Editing a minibinder against an M67 family metallopeptidase

The target was an M67 family metallopeptidase from an Alphaproteobacteria bacterium.

Target sequence: MTVSAVSLAAADLAALARAAEETFPDEACAILEGTVTGTVVQVERVHLAPNVAADRRLAFEVDPRVLLRLHRELRGTPRDIVGVWHSHPDGNATPSATDFARTYDPSLAWIITGVTGAGATASRAFRVDSVAFAEVALTERRS

Starting binder sequence: MSLEELKELVKELISLVIERRGNPFLYRFKEFIDEIDEEDEEFVKEFLSKMARKLEKVLEEEEKR

Computed backbone of the complex, before any changes:
Amino acid sequence: MTVSAVSLAAADLAALARAAEETFPDEACAILEGTVTGTVVQVERVHLAPNVAADRRLAFEVDPRVLLRLHRELRGTPRDIVGVWHSHPDGNATPSATDFARTYDPSLAWIITGVTGAGATASRAFRVDSVAFAEVALTERRS
Amino acid sequence: MSLEELKELVKELISLVIERRGNPFLYRFKEFIDEIDEEDEEFVKEFLSKMARKLEKVLEEEEKR
């Protein structure tokens, strides 16, 4: 199935923007929990995670203990880990070659938020295909 | 497959992904495999089996490039 859009609550997107701002100039990261409906990834919960990378200004690495915990919590439920989010402290919400090299699960959607000393800028969503990231729609739900 | 054999398989798959992509980022994940402290062996096997399938998919995609 080819993802066409990622959907999340406006409040969750705002929380991610705040996390990016609070973590600047380091990259922030999160795991996205939800479901897939047709071609739309429905993000239902956001799990902020410590960035355990050696150089957090240039890279992110989610603590794998968060992944193990979530796999246990979601076991037997219709929800799954559906994506990953991280911030770019250069303000550019464009995925890098380094980001592509970090993909270990090609089924995950990616959301990237640009952030600078002046605050969060744009958020953009992507799917992984065999050779690159491909941008998809990012939609906000008002609930 | 025993739990220890599955751990070794996942670590091998991680090493192959690192080698193919030139990214040492997954080394911490590799170290984590040996640090898993869960007594529920079936849960750990389930988690590791899922990870192995995901890593195998990455390697399949690399072969297409």

Nothing was measured in a laboratory; all structures and effects on binding were a model's predictions.

Trial 1. The starting binder received R28->K, F32->D and V58->E. On the target, R28 had touched V52 and E61, F32 had covered P64, R65 and L68, and V58 had met Y104 and P106. The result was a large predicted loss. The model could not place the variant reliably, perhaps because acids had replaced nonpolar side chains at the interface, where burying charge is costly.

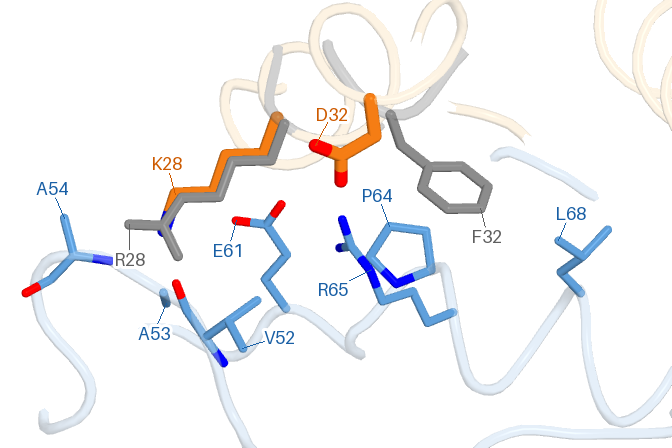
R28->K and F32->D are overlaid on the earlier pose near target V52, E61, P64 and L68, with old side chains gray, new ones orange and target residues blue. Here and below, any dashes link polar atoms that lie close in one sampled model; the text goes by what most predictions agree on, which may be fewer bonds.

Trial 2. The starting design, still the current lead, was given R21->F and L55->F. Binder R21 had hydrogen-bonded to the backbone of target F100, A101 and T103, while L55 had grazed target Y104. This variant ranked far lower. The pose shifted, F21 rested only on target A101, and F55 made no lasting contact. A phenyl ring cannot donate arginine's hydrogen bonds, which probably mattered.

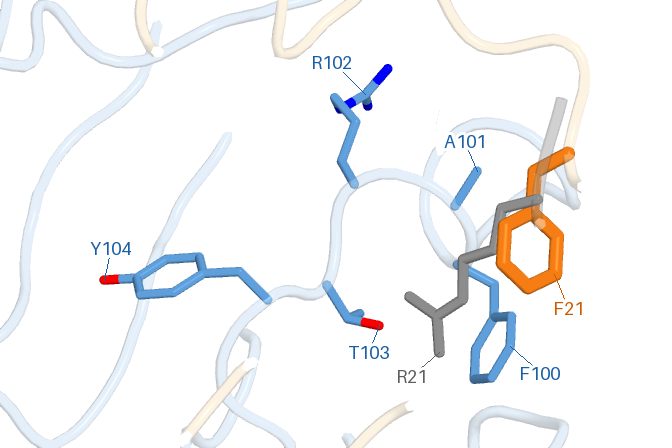
R21->F is shown beside target F100, A101 and T103.

Trial 3. The edits were F43->L and K54->G. Binder F43 had lain against target L68, H71, R72 and R75, and K54 had formed a salt bridge with target D105. The pair was computed to be favorable, and the variant became the current lead. L43 kept target H71, R72 and R75. G54 gave up the salt bridge, but neighboring L55 now packed against target Y104 and formed a backbone-to-backbone hydrogen bond with it. Smaller side chains may have let the helix settle closer, though neither edit was tested alone.

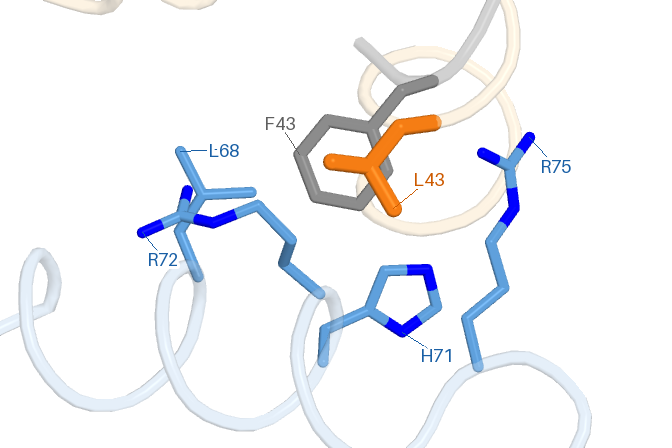
F43->L is shown with target L68, H71, R72 and R75.

Trial 4. R21->V was paired with L43->V. Binder R21 had hydrogen-bonded to target A101 and T103, and L43 had touched target H71, R72 and R75. The variant was expected to be a weaker binder. V21 had no steady partner, while V43 kept target R72 and R75 and traded packing on H71 for a backbone hydrogen bond. Valine probably offered too little reach at one or both sites.

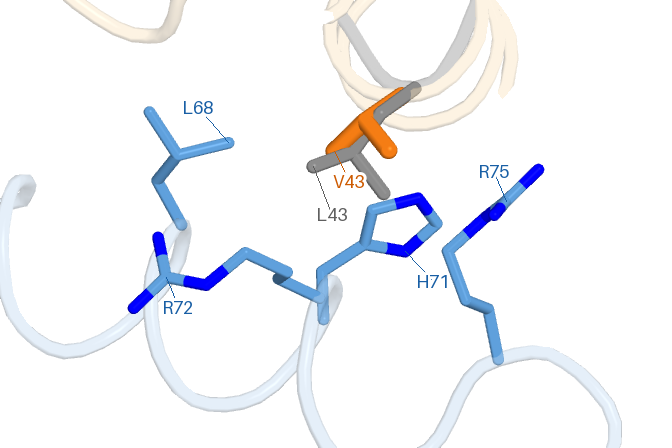
L43->V appears among target L68, H71, R72 and R75.

Trial 5. This trial combined R21->T, F32->I and L43->R. The old residues had engaged, respectively, the target's A101 and T103, its P64, R65 and L68, and its H71, R72 and R75. By the model, the variant was far less likely to bind. No dependable pose emerged. Repulsion between R43 and the target's arginines was one plausible cause, as was shortening binder residue 21.

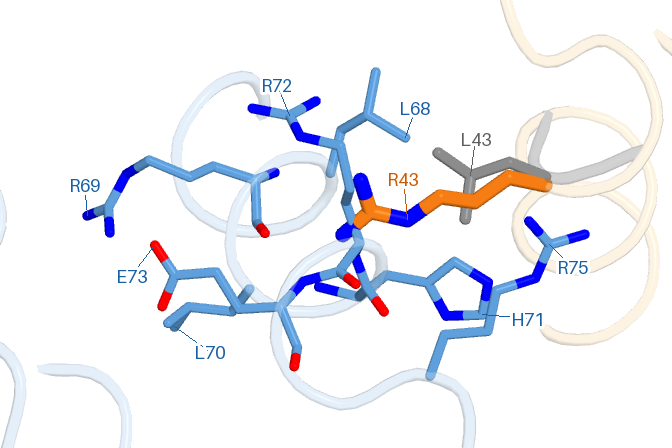
L43->R is overlaid on the earlier pose near target H71, R72 and R75.

Trial 6. The binder took L43->E, F47->Y and R65->W. Its L43 had met target H71, R72 and R75, its F47 had covered target L67, L68 and H71, and its terminal R65 had brushed target F100 and V131. A large predicted loss followed, with no trustworthy placement. Adding a carboxylate and a hydroxyl to a largely nonpolar contact may have been costly, since both must shed water to fit.

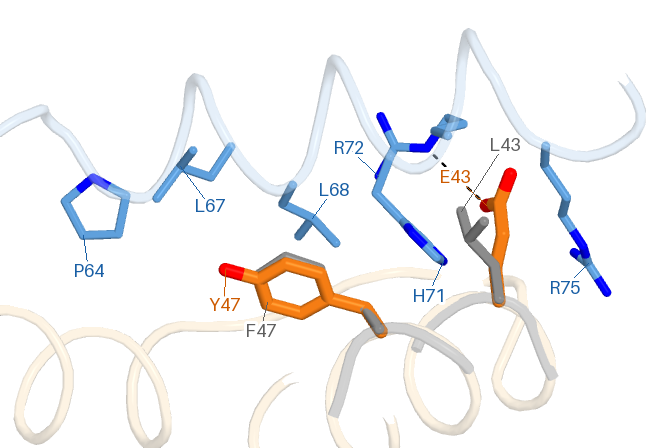
F47->Y and L43->E are shown with target L67, L68, H71, R72 and R75.

Trial 7. L26->R and F32->G came next. Binder L26 had leaned on target Y104, and F32 on target P64, R65 and L68. The edits were computed to be highly unfavorable, and the bound arrangement was uncertain. Glycine offers no side chain for packing and tends to loosen helices, while arginine may have been a poor fit for leucine's nonpolar site.

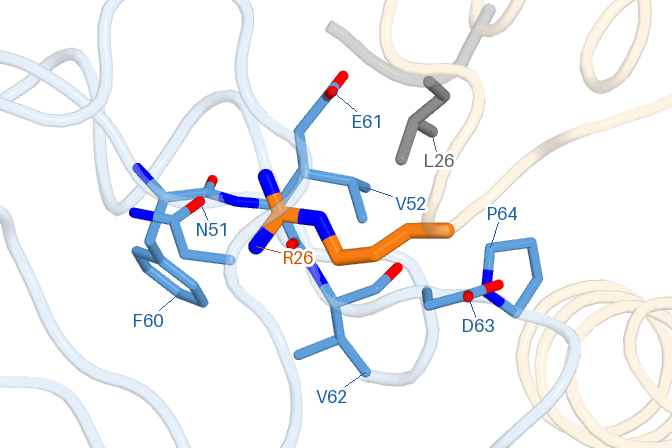
L26->R is overlaid on the earlier pose near target E61, V62 and P64.

Trial 8. The binder received G22->E and E61->I. Its G22 had lacked a steady partner, and its E61 had touched target S130. This was a predicted gain, and both edits entered the current lead. I61 reached target P106 as well as S130, E22 only skimmed target A101 and R102, and binder N23 gained a hydrogen bond to the backbone of target R102. Isoleucine plausibly suited the nonpolar proline ring, although the change in the binder's loop could also have contributed.

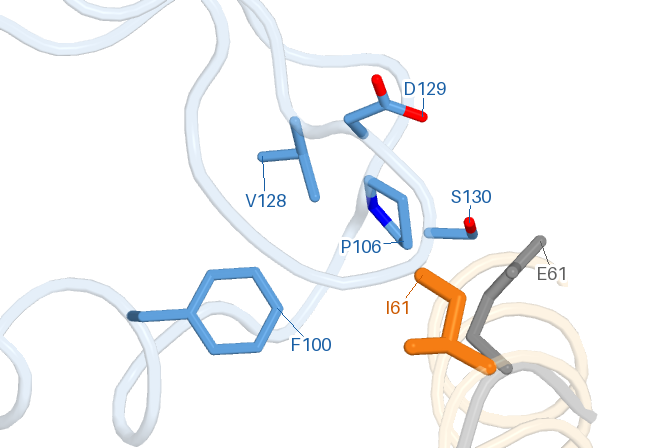
Binder E61->I is shown near target F100, P106 and S130.

Trial 9. N23->M, L43->E and V58->F were made together. Binder N23 had hydrogen-bonded to target R102, L43 had met target H71, R72 and R75, and V58 had touched target Y104 and P106. The variant ranked far below the current lead. M23 spread over target A101 to T103, E43 formed a salt bridge with target R72 but left H71, and F58 exchanged target Y104 for F100. Binder R21 also lost its hydrogen bonds to target F100 and T103. The new contacts apparently could not make up for those surrendered.

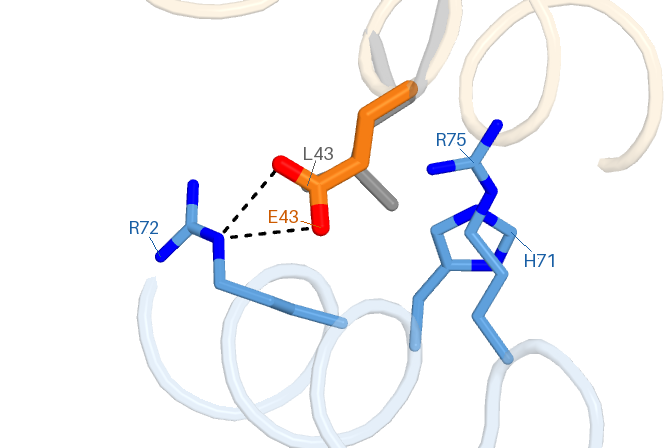
L43->E appears beside target H71, R72 and R75.

Trial 10. The edits were F32->Y and E38->R. Binder F32 had covered target P64, R65 and L68, and E38 had formed a salt bridge with target R72. The variant was expected to be a much weaker binder. Y32 kept the same neighbors, whereas R38 found no stable partner. Reversing a charge beside the target's arginines was a likely cause, but a penalty from tyrosine's hydroxyl could not be excluded.

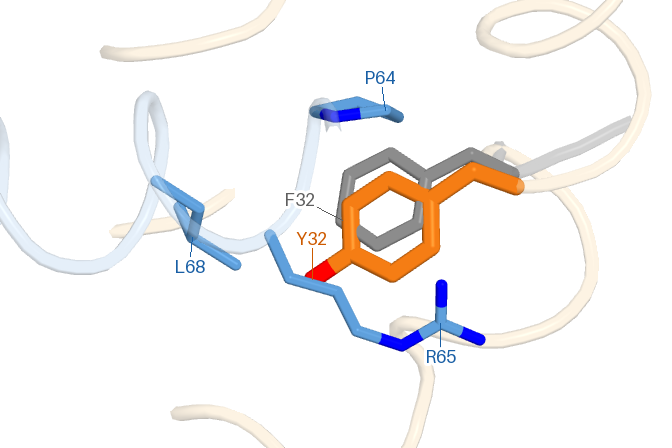
F32->Y is shown against target P64, R65 and L68.

Trial 11. This trial joined R21->Y, F25->K and E38->Q. Binder R21 had hydrogen-bonded to target F100 and T103, F25 had nestled among target V62, P64, L67 and Y104, and E38 had paired with target R72. The predicted loss was large. Y21 merely packed on target F100 and A101, K25 lay instead by target A59, T98 and R102, and Q38 held target R72 through a hydrogen bond. Giving up a hydrophobic patch, backbone hydrogen bonds and a charge pair together probably explained the drop.

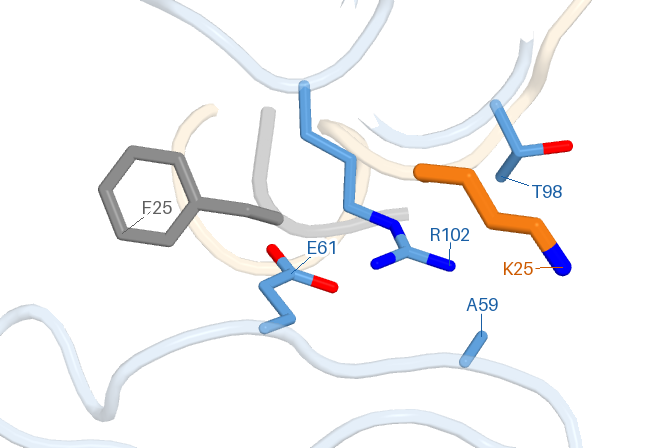
F25->K is shown near target A59, E61, T98 and R102, with the old binder overlaid on the new pose.

Trial 12. R21->L accompanied F32->Y. Binder R21 had engaged target F100, A101 and T103, and F32 had rested on target P64, R65 and L68. The model found binding much less likely and gave no reliable pose. Leucine's side chain cannot hydrogen-bond, which offered one explanation. Tyrosine 32 had also now appeared in a loss with binder E38 intact, adding to the suspicion about its hydroxyl.

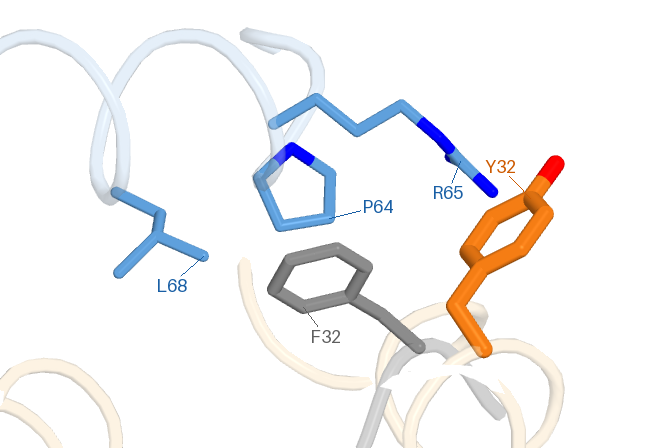
F32->Y is overlaid on the earlier pose beside target P64, R65 and L68.

Trial 13. The binder took R20->K, F29->L and M51->F. Its R20 had made no steady contact, F29 had touched target P64, and M51 had touched target Y104. The variant ranked higher and became the current lead. K20 remained unengaged, L29 only grazed target P64, and F51 packed against target Y104. Target H71 gained hydrogen bonds with binder K50 and the backbone of binder L43 and F47. Ring-against-ring packing at position 51 may have helped, but its share could not be separated from the other edits.

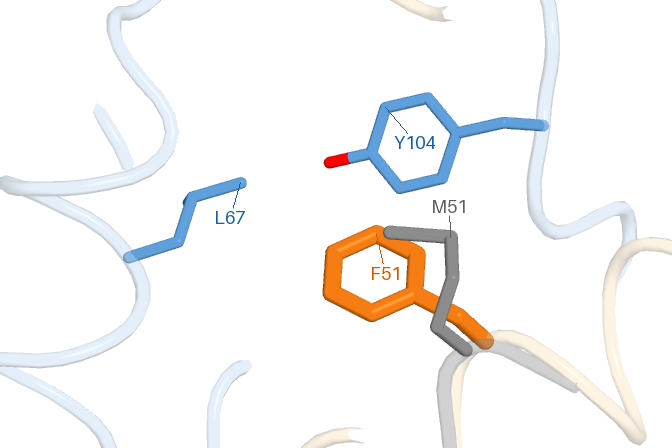
M51->F is shown with target L67 and Y104.

Trial 14. F32->D was combined with L43->R. Binder F32 had covered target P64, R65 and L68, and L43 had lain along target H71, R72 and R75. The combination was computed to be strongly unfavorable, leaving the binder's position unresolved. Both edits put charge where nonpolar side chains had packed, which likely disrupted the fit along this target helix.

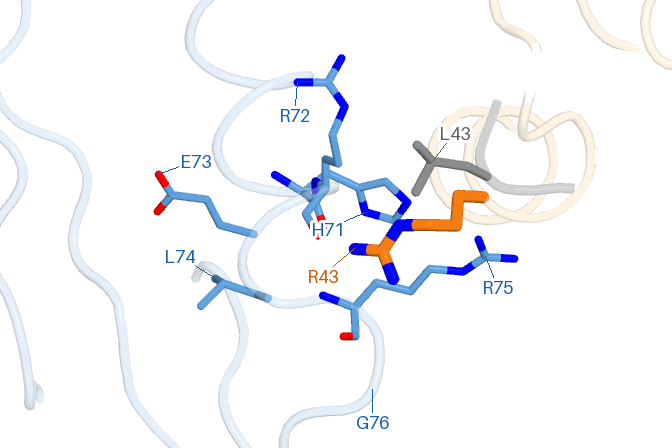
L43->R is overlaid on the earlier pose by target H71, R72 and R75.

Trial 15. The edits were F32->L and I61->T. Binder F32 had contacted target P64, R65 and L68, and I61 had contacted target P106 and S130. The variant ranked lower. L32 retained the same partners, while T61 left target P106, touched F100 and hydrogen-bonded to the backbone of S130. Leucine may have filled the ring's space less completely, or the lost proline contact may have outweighed the new bond.

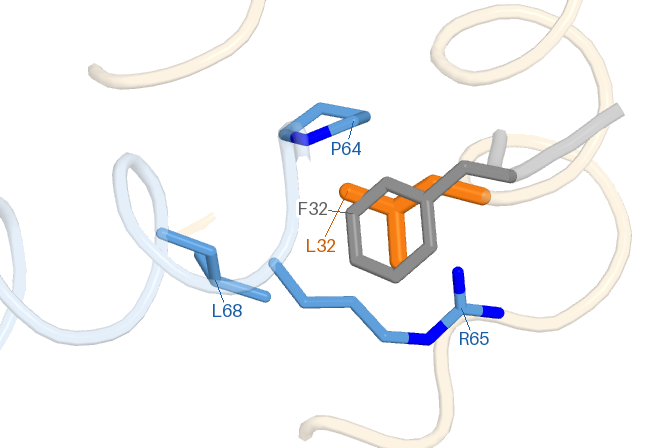
F32->L appears against target P64, R65 and L68.

Trial 16. P24->L, L29->M and F51->Y were tried together. Binder P24 had rested on target R102, L29 had brushed target P64, and F51 had met target Y104. The outcome was a predicted loss. M29 gained packing on target P64 and a backbone hydrogen bond with target E61, and Y51 kept target Y104. However, both L24 and binder N23 let go of target R102, suggesting that proline's rigidity had helped position the adjoining loop.

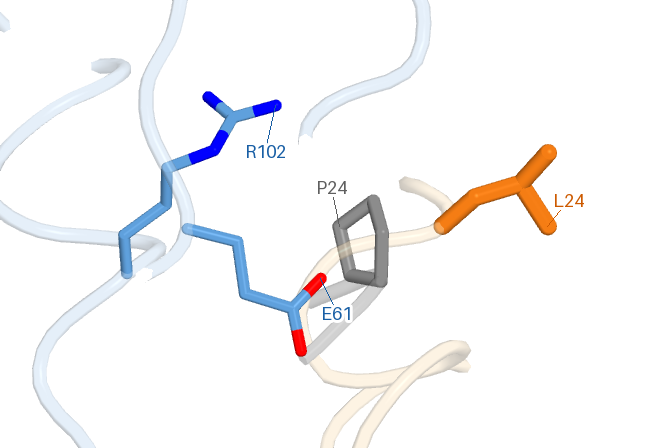
P24->L is shown near target E61 and R102.

Trial 17. F32->Y was paired with G54->A. Binder F32 had sat on target P64, R65 and L68, and G54 had lightly touched target Y104, D105 and P106. A far weaker binder was expected, and no pose was certain enough to show why. Either the added hydroxyl or the added methyl group might have crowded a close fit.

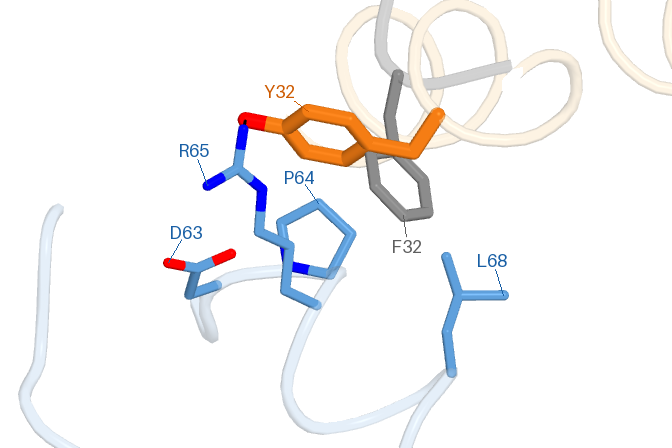
F32->Y is shown with target D63, P64, R65 and L68.

Trial 18. The binder received F32->P, E35->A and L55->I. Its F32 had covered target P64, R65 and L68, E35 had formed a salt bridge with target R65, and L55 had touched target Y104. The variant ranked much lower. P32 reached only target P64, A35 had no lasting contact, and I55 kept target Y104. Lost packing and charge pairing probably contributed, and proline may have distorted the binder's helix.

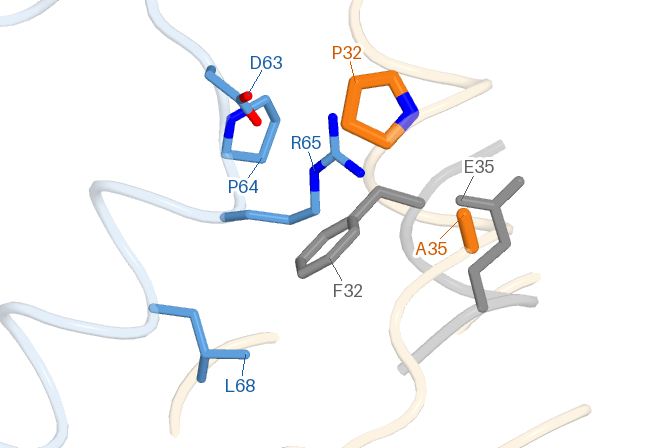
F32->P and E35->A are shown beside target D63, P64, R65 and L68.

The best design overall came from trial 13 and was expected to be a much stronger binder than the start. It carried R20->K, G22->E, F29->L, F43->L, M51->F, K54->G and E61->I.

Final binder sequence: MSLEELKELVKELISLVIEKRENPFLYRLKEFIDEIDEEDEELVKEFLSKFARGLEKVLEIEEKR

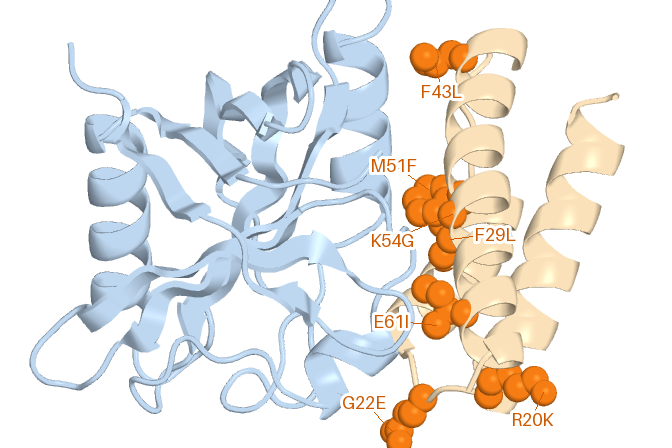
The whole final complex is shown with the target pale blue, the binder pale orange and side chains that differ from the start as orange spheres.

For this target, the predictions favored a nonpolar center. Binder F25, F32 and F47 covered the surface around target P64, L67 and L68, with leucine at binder position 43 alongside target H71. Binder F51, L55, V58 and I61 extended that face across target Y104 and P106, with glycine at 54 possibly allowing a close approach.

Around that center, the predictions favored specific polar partners. Binder R21 and N23, next to the rigid P24, hydrogen-bonded to the target backbone between F100 and T103. Acids at binder positions 35, 38, 40 and 46 matched target R65, R72 and R75, while binder R28 and K50 paired with target E61 and D80, respectively.

The predictions argued against replacing binder R21 or F32, even with tyrosine for the latter, against either charge at position 43, and against removing the acids that faced the target's arginines. Because every trial combined edits, these preferences were inferred from patterns across variants, and no single edit's effect was isolated.